The target was the UPF0125 protein A9E74_00569, from Pseudomonadota.

Target sequence: MEPVNAKLITVEIAYALPDEQVILSLEVPDNTTVEQAVKRSGILERYPQINIEKDKVGIFGKICKMDATLSHKDRIEIYRPLIADPKESRRQKAEMEKKNKTAEAAND

Starting minibinder sequence: SYYEYYKSFDAESIIYHINFIIDFYAHQPNLIKDMELFEALYDVATEKISEEKDKEIKEDLKDIRKALKEFVKKNQ

Here is the predicted structure of the unmutated complex.
């Protein structure tokens, strides 16, 4: 019921894809967690492929838990899944998406 | 320095962060002025490869280090 009116901090949320990147800036209470900031930023609605349950996040390049608290001027990085995920790697081999692999080999 | 900062990170953080860095700078080559950052990440990845015992993590480190080198070379 009582609003949290303690000190506000500024944090950024960055998400990078091969063809675009985004940095969102927002002000949050100084007791805000990574998860809370990500949910408040609107980035999940903009990029529905982000799976907050599975995707890793970091602060200035160091992976952290979603319940980690933030400091002023922290930058949260939301990471894409790596193909090295053993379960995902097995699925990809079974599908054999040769067309995409051929196009990527000629990438530039 | 970037190297001192990153050398304390775990291998998983290095892998994900390098992948993030490549995507982040892919369409902003004029922002690739900070060669110290890329060289530090490359050197840290090399150190992590030498000490890593998990085969899959080691291969991920090798793959992402190679991708970083190719990215820097293409965007110089």
């Amino acid at each position: 019921m009582e609003p949290v009116n303690a000190k506000l901090i500024t944090v950024e949320i960055a998400y990078a894809l091969p063809d675009e990147q985004v940095i969102l800036s927002l002000e949050v209470p100084d007791n805000t967690t990574v998860e809370q900031a990500v949910k408040r930023s609107g980035i999940l609605e903009r990029y529905p492929q982000i799976n907050i349950e599975k995707d890793k996040v970091g602060i200035f390049g160091k992976i952290c838990k979603m319940d980690a608290t933030l400091s002023h001027k922290d930058r949260i990085e939301i990471y894409r899944p790596l193909i090295a995920d053993p379960k995902e790697s097995r699925r990809q081999k079974a599908e054999m998406e040769k067309k995409n692999k051929t196009a990527e080999a000629a990438n530039d | 320095s970037y190297y001192e900062y990153y050398k304390s990170f775990d291998a998983e953080s290095i892998i994900y962060h390098i992948n993030f860095i490549i995507d982040f700078y892919a369409h902003q080559p004029n922002l690739i002025k900070d060669m110290e950052l890329f060289e530090a990440l490359y050197d840290v990845a090399t150190e992590k490869i030498s000490e890593e015992k998990d085969k899959e993590i080691k291969e991920d480190l090798k793959d992402i280090r190679k991708a970083l080198k190719e990215f820097v070379k293409k965007n110089q």

None of these binders was made or tested, so every structure and every effect on binding described here is a prediction.

## Candidate 1: positions 16 and 17

Tyr16Trp with His17Asn probably made a far worse binder than the starting design. On the binder's second helix, Tyr16 had rested against the target's Lys56, Ile63, Tyr79 and Leu82, while His17 touched target Gly61 and hydrogen-bonded to Glu77. The candidate could not be docked reliably and was dropped. A larger ring may have fitted poorly, or the shorter asparagine may have fallen short of its partners.

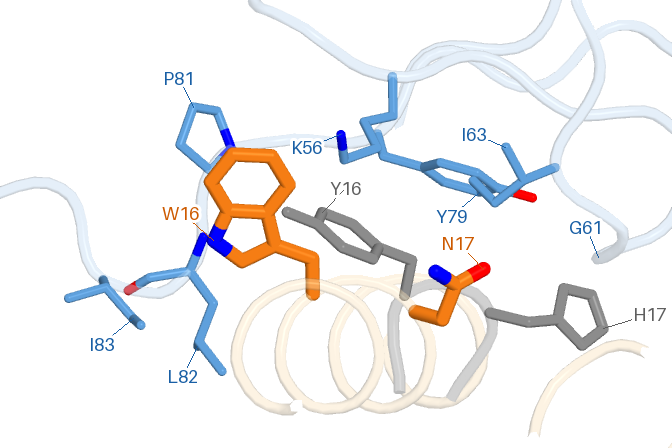
Tyr16Trp and His17Asn near target Lys56, Gly61, Ile63 and Tyr79, with old side chains in gray, new ones in orange and target residues in blue. These views use one predicted model apiece and draw its polar contacts as dashes; the text goes by what most predictions agree on, which may be fewer bonds.

## Candidate 2: positions 23, 24 and 27

The predicted outcome of Asp23Met, Phe24Gln and His27Arg was a greatly destabilized complex. Binder Asp23 had formed a salt bridge with target Arg80, Phe24 had covered target Ala16, Gln21 and Ile23, and His27 had hydrogen-bonded to the backbone of target Pro18. No dependable binding arrangement emerged, and the starting design stayed. Losing a negative charge and an aromatic surface together could explain this.

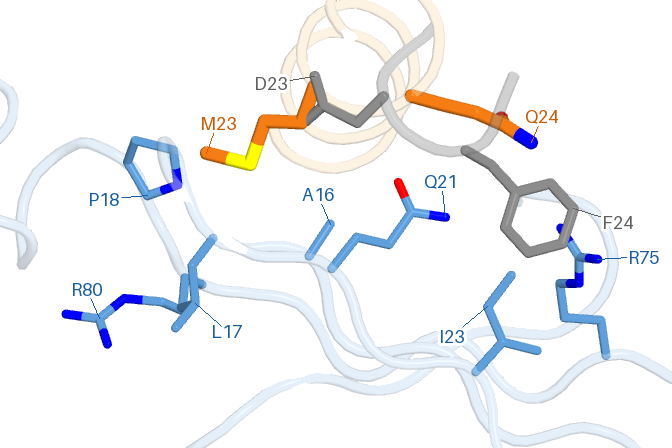
Asp23Met and Phe24Gln near target Ala16, Gln21, Ile23 and Arg80.

## Candidate 3: positions 15, 16 and 26

For Ile15Val, Tyr16Asn and Ala26Asp, predicted binding was sharply down. Binder Ile15 had leaned on target Leu82, and Ala26 had only grazed target Pro18. The candidate's position on the target was uncertain, and it was discarded. Tyr16Asn was a plausible cause, since a small amide cannot cover the surface that a ring does, but it was not tested alone.

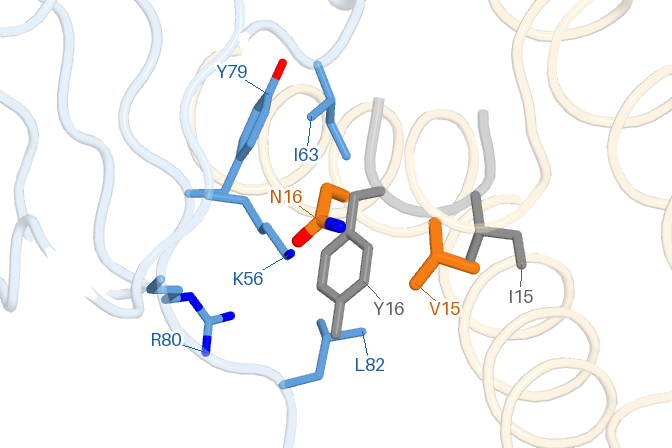
Tyr16Asn and Ile15Val near target Lys56, Ile63, Tyr79 and Leu82.

## Candidate 4: positions 16 and 19

Tyr16Val with Asn19Tyr probably gave a much poorer binder. Both original residues had touched target Leu82, and without them no trustworthy complex was modelled. Valine is hydrophobic but short, and its branching suits helices poorly, so it may have been an inadequate substitute at 16. The added bulk at 19 could also have interfered. Neither was kept.

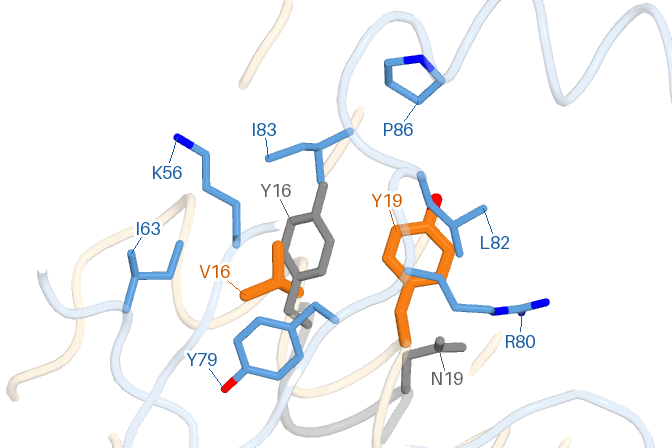
Tyr16Val and Asn19Tyr near target Ile63, Tyr79, Arg80 and Leu82.

## Candidate 5: positions 27 and 60

His27Asn and Asp60Asn were predicted to stabilize the complex, and this candidate became the best design so far. In the loop after the binder's second helix, Asn27 still touched target Asp19 but lacked the histidine's hydrogen bond to the Pro18 backbone. Binder position 60, in the fourth helix, had no lasting target contact in either form. The contacts did not explain the gain, though they showed that this hydrogen bond was dispensable.

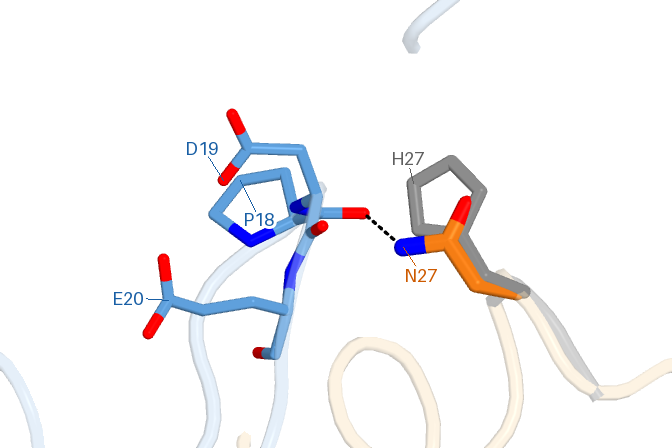
His27Asn near target Pro18, Asp19 and Glu20, with the old binder overlaid on the new pose.

## Candidate 6: positions 16 and 74

The call for Tyr16Trp and Lys74Arg was a steep fall in predicted binding, and both were set aside. Binder Trp16 retained the tyrosine's partners and also reached target Pro81, while position 74 stayed off the interface. The contacts therefore offered no explanation. Since every replacement of Tyr16 had accompanied a large loss, the site may need tyrosine's particular size and shape.

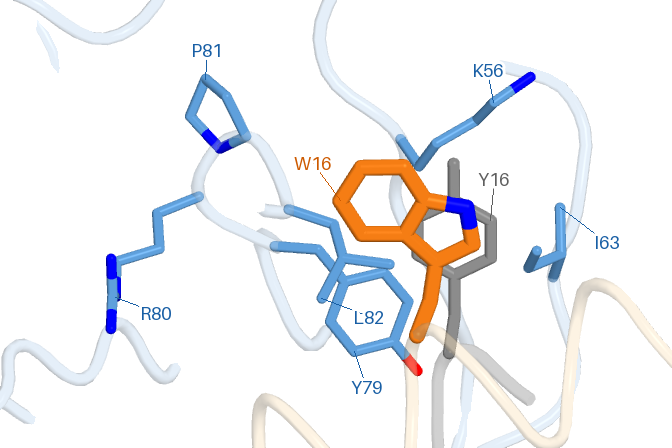
Tyr16Trp among target Lys56, Ile63, Tyr79, Pro81 and Leu82.

## Candidate 7: positions 23 and 28

Asp23Gln with Gln28His was probably a far weaker binder and was not retained. Binder Gln23 still touched target Ala16, but it lost Leu17 and met Arg80 with a hydrogen bond instead of a salt bridge. Binder His28 gained packing and a hydrogen bond at target Gln21, which the glutamine had scarcely reached. That gain apparently could not offset the loss of a charged partner for the arginine.

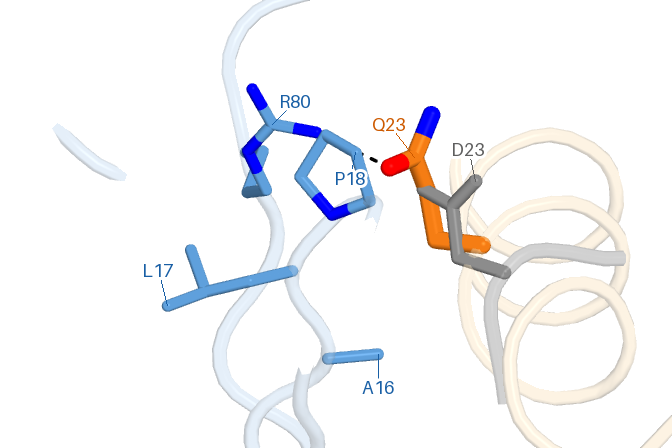
Asp23Gln near target Ala16, Leu17, Pro18 and Arg80.

## Candidate 8: positions 19 and 70

Asn19Leu and Glu70Gln left the predicted stability of the complex essentially unchanged. Binder Leu19 lay against target Arg80, whereas the asparagine had touched Leu82, and binder Phe20 lost its contact with target Tyr15. Binder position 70 remained clear of the target. Position 19 thus seemed to accept either a polar or a hydrophobic side chain of modest size. The best design so far stood.

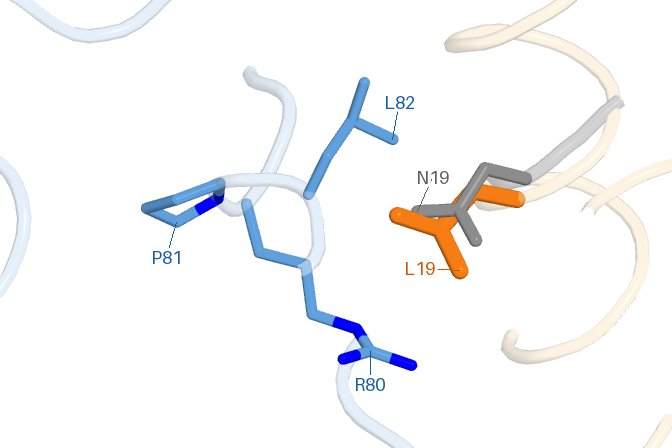
Asn19Leu beside target Arg80, Pro81 and Leu82.

## Candidate 9: positions 15 and 23

With Ile15Phe and Asp23Glu, expected binding was down by a wide margin. Binder Phe15 failed to hold the isoleucine's contact with target Leu82. Binder Glu23 preserved the salt bridge to target Arg80 but left Ala16 and Leu17, and Phe20 came away from target Tyr15. Aspartate's shorter reach may allow it to pair and pack at once, although the change at 15 could share the blame. Both were dropped.

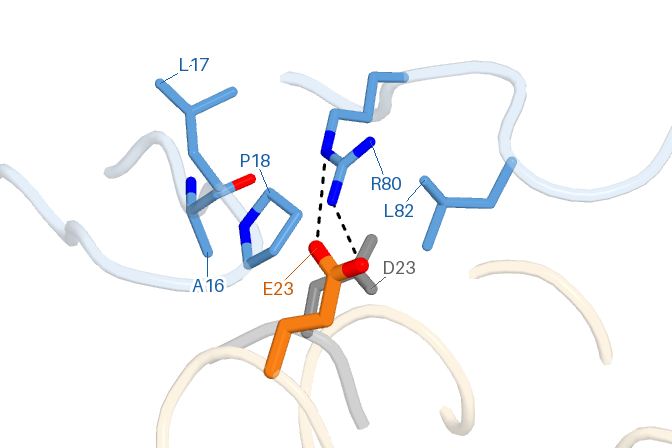
Asp23Glu near target Ala16, Leu17 and Arg80.

## Candidate 10: positions 36 and 56

Glu36Gly with Glu56Asp probably made a better binder, and both were carried forward. These positions, in the binder's third and fourth helices, made no persistent target contact before or after, so the interface gave no direct explanation. A change in the binder's own shape or overall charge was possible, but neither replacement could be credited separately.

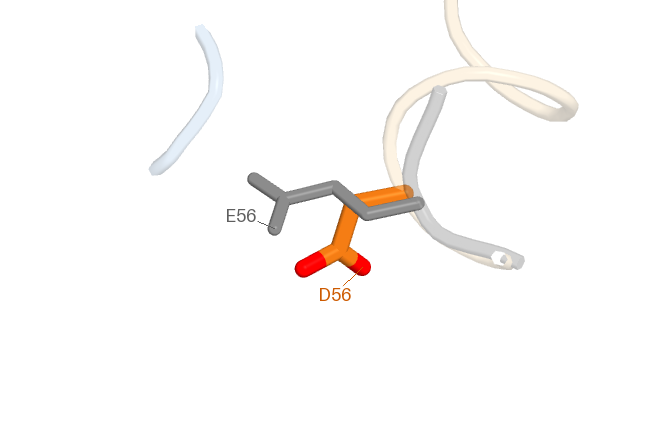
Glu56Asp, with no target residue close enough to be drawn.

## Candidate 11: positions 13 and 23

Ser13Met and Asp23Trp were predicted to destabilize the complex severely and went no further. Binder Ser13 had touched target Lys62 and hydrogen-bonded to the Ile63 backbone. Binder Asp23 had nestled against target Ala16, Leu17 and Pro18 while pairing with Arg80. The candidate had no credible docked arrangement, perhaps because bulky, largely nonpolar side chains could neither fit these sites nor reproduce their polar interactions.

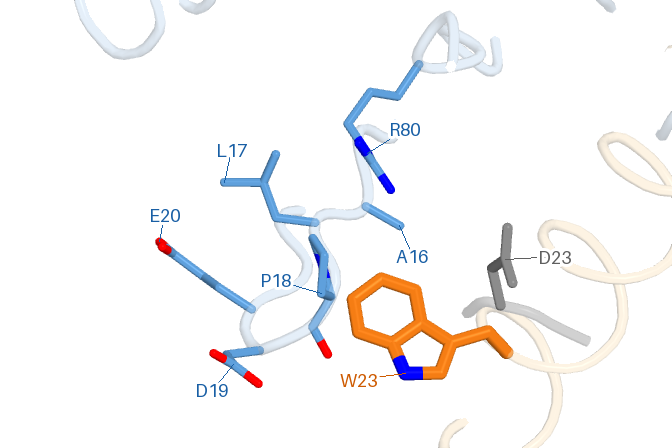
Asp23Trp near target Ala16, Leu17, Pro18 and Arg80.

## Candidate 12: positions 15, 20 and 23

The call for Ile15Phe, Phe20Lys and Asp23Glu was a large drop in predicted binding. Binder Phe20 had spread across target Ala14, Tyr15, Ala16, Glu77 and Tyr79, all strand residues except the last. The binder now sat differently, with Lys20 against target Tyr79 and Leu82, Phe15 against Pro86, and Glu23 still paired with Arg80. A flexible, charged lysine probably could not anchor the helix as the flat ring had. The candidate was discarded.

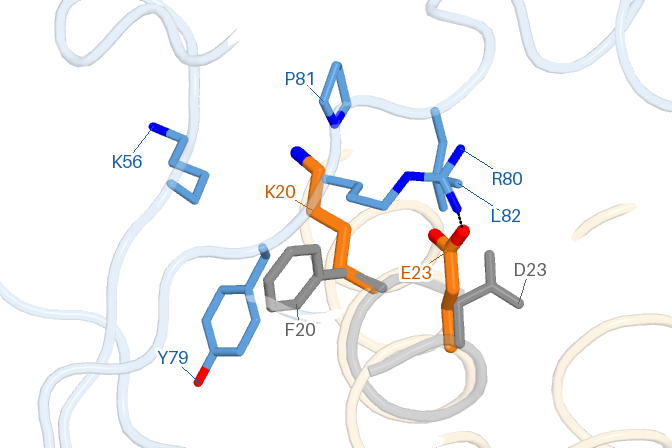
Phe20Lys and Asp23Glu near target Tyr79, Arg80 and Leu82, with the old binder overlaid on the new pose.

## Candidate 13: positions 17 and 27

His17Ser with Asn27Gln probably bound far less well, and neither was kept. Binder Ser17 only brushed target Gly61 and lost the hydrogen bond to Glu77, while binder Phe24 slipped off target Ala16. Binder Gln27 hydrogen-bonded to the target's Pro18 backbone and packed against Asp19, where the asparagine had made only glancing contact. As with asparagine earlier, a small side chain at 17 may have left too much surface uncovered.

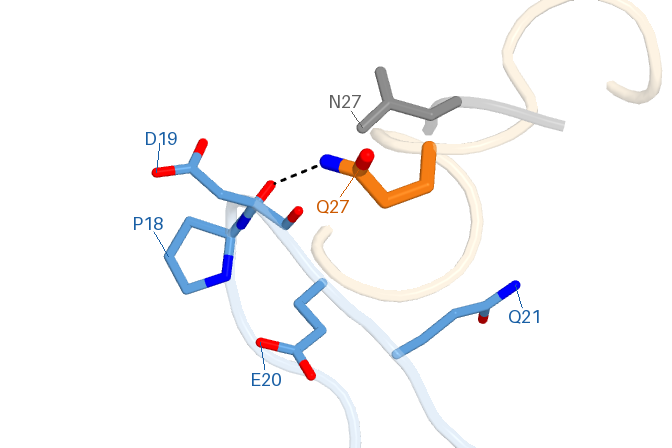
Asn27Gln beside target Pro18, Asp19, Glu20 and Gln21.

## Candidate 14: positions 5, 9 and 28

The computed outcome of Tyr5Glu, Phe9Tyr and Gln28Met was a complex about as stable as before. Binder Glu5 lost the hydrogen bond to the target's Phe60 backbone, but Tyr9 supplied one while maintaining contact with target Gly61 and Lys62. One tyrosine hydroxyl seemed to stand in for another. Binder Met28 packed against target Gln21, and Asn27 gained hydrogen bonds to the target's Leu17 and Glu20 backbone. With no net benefit, none of the replacements was adopted.

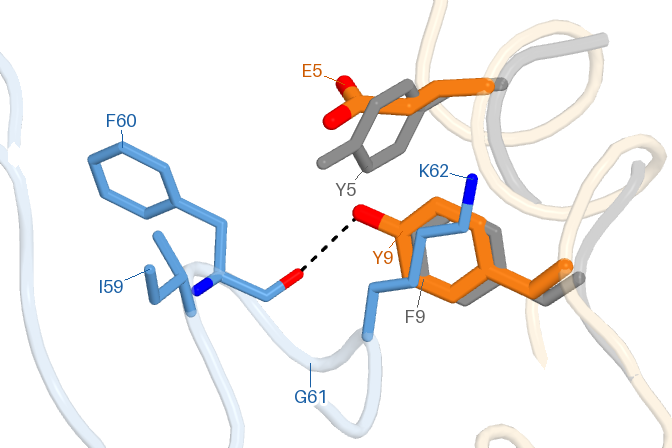
Phe9Tyr and Tyr5Glu near target Phe60, Gly61 and Lys62.

## Candidate 15: positions 8, 17 and 24

For Ser8Asp, His17Tyr and Phe24Leu, predicted binding was up, making this the best design so far. Binder Tyr17 packed against target Gly61 and Glu77 without the histidine's hydrogen bond. Binder Leu24 held target Ala16 and Gln21 but released Ile23, and Asp8 made no regular contact. Binder Tyr5 also lost its hydrogen bond, and Phe20 left target Tyr15. Ring coverage at 17 may matter more than hydrogen bonding, although no single replacement was isolated.

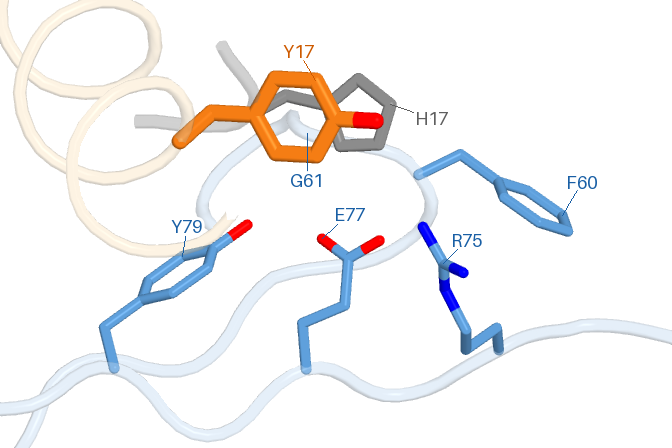
His17Tyr near target Phe60, Gly61, Glu77 and Tyr79.

## Candidate 16: positions 32, 50 and 51

Ile32Leu, Ser50Ala and Glu51Lys were probably a neutral change and were not carried forward. Position 32 lay in a binder loop and the others in its third helix, all without sustained target contact before or after. Even a charge reversal appeared tolerable there.

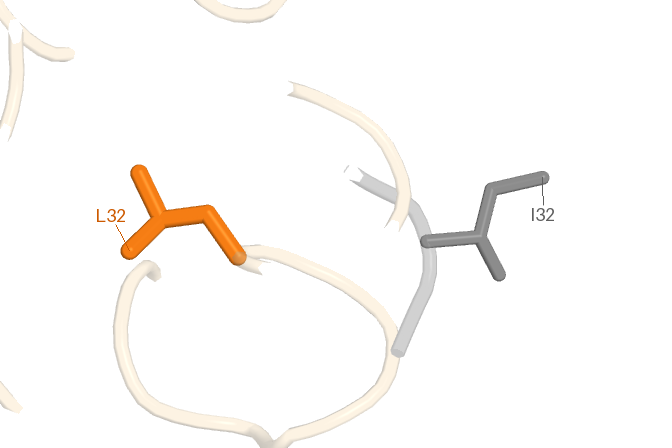
Ile32Leu, with the old binder overlaid on the new pose and no target residue near enough to draw.

## Candidate 17: positions 20 and 59

Phe20Leu and Glu59Tyr were expected to destabilize the complex substantially and were rejected. Binder Leu20 still touched target Glu77 and Tyr79 but no longer reached Ala14 or Ala16. Binder Tyr59 made new contacts with the target's helical Pro86 and Arg90, and Ser13 gained packing against target Ile63. Like lysine, leucine had abandoned the alanines, suggesting that this site needed the breadth of a ring as well as hydrophobicity.

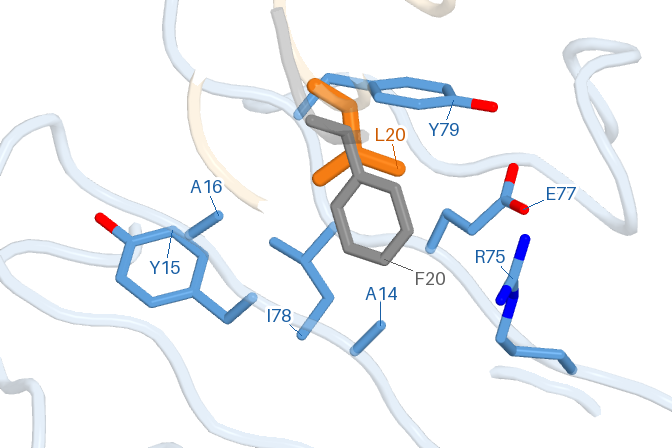
Phe20Leu near target Ala14, Ala16, Glu77 and Tyr79.

## Candidate 18: positions 32 and 66

The call for Ile32Leu and Lys66Glu was that predicted binding stayed roughly flat. Neither binder position engaged the target consistently in either form, which fitted the indifference to another charge reversal. The best design so far was retained.

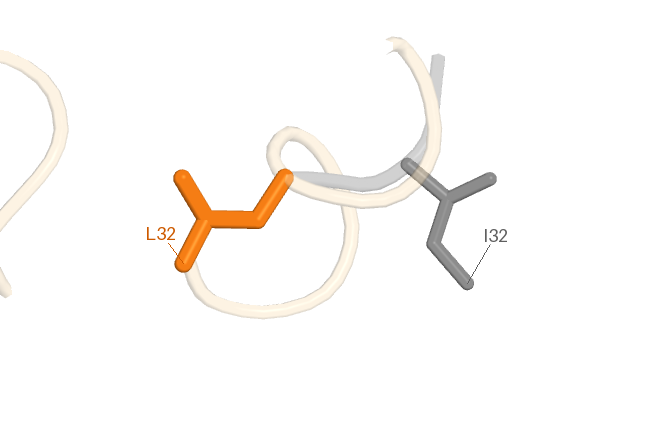
Ile32Leu, with no target residue within drawing range.

## What the target wants from a binder

The best design overall was candidate 15, carrying Ser8Asp, His17Tyr, Phe24Leu, His27Asn, Glu36Gly, Glu56Asp and Asp60Asn. It was predicted to bind far better than the starting design, with a confidently modelled interface.

Final sequence: SYYEYYKDFDAESIIYYINFIIDLYANQPNLIKDMGLFEALYDVATEKISEEKDKDIKENLKDIRKALKEFVKKNQ

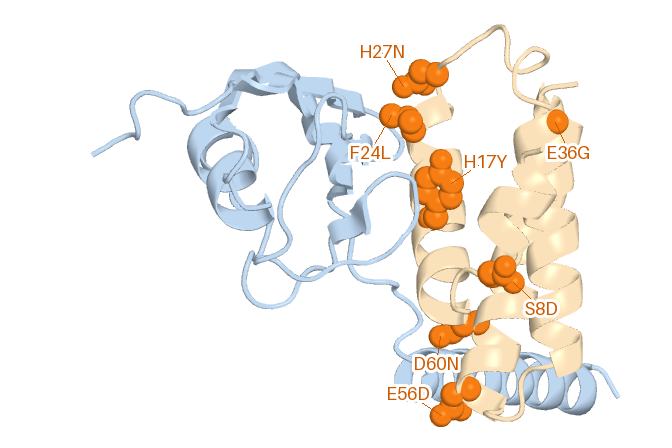
The whole final complex, with the target in pale blue, the binder in pale orange and side chains that differ from the start as orange spheres.

The predictions favored an interface carried by the binder's second helix. They preferred tyrosine at 16 against target Lys56, Ile63, Tyr79 and Leu82, and phenylalanine at 20 across target Ala14, Ala16, Glu77 and Tyr79. Position 17 suited a ring over target Gly61, and position 23 a short, acidic aspartate that paired with target Arg80 while packing against Ala16, Leu17 and Pro18. These preferences were inferred from replacements made in groups.

Around that core, the favored design had an aromatic residue at 9 against target Gly61 and Lys62, Glu12 paired with target Lys56, and a small Ser13 hydrogen-bonded to the target's Ile63 backbone. Binder Ile15 and Asn19 touched target Leu82, Leu24 covered target Ala16, and Asn27 hydrogen-bonded to target Gln21. Binder Asp56, off the interface when introduced, now touched target Pro86 and formed a salt bridge with Arg90.

The predictions argued against resizing Tyr16, removing the ring at 17 or 20, and lengthening or neutralizing Asp23. They allowed more freedom at binder positions 5, 19 and 28 and at several sites away from the target, but extra contacts at the edges never made up for a disturbed core.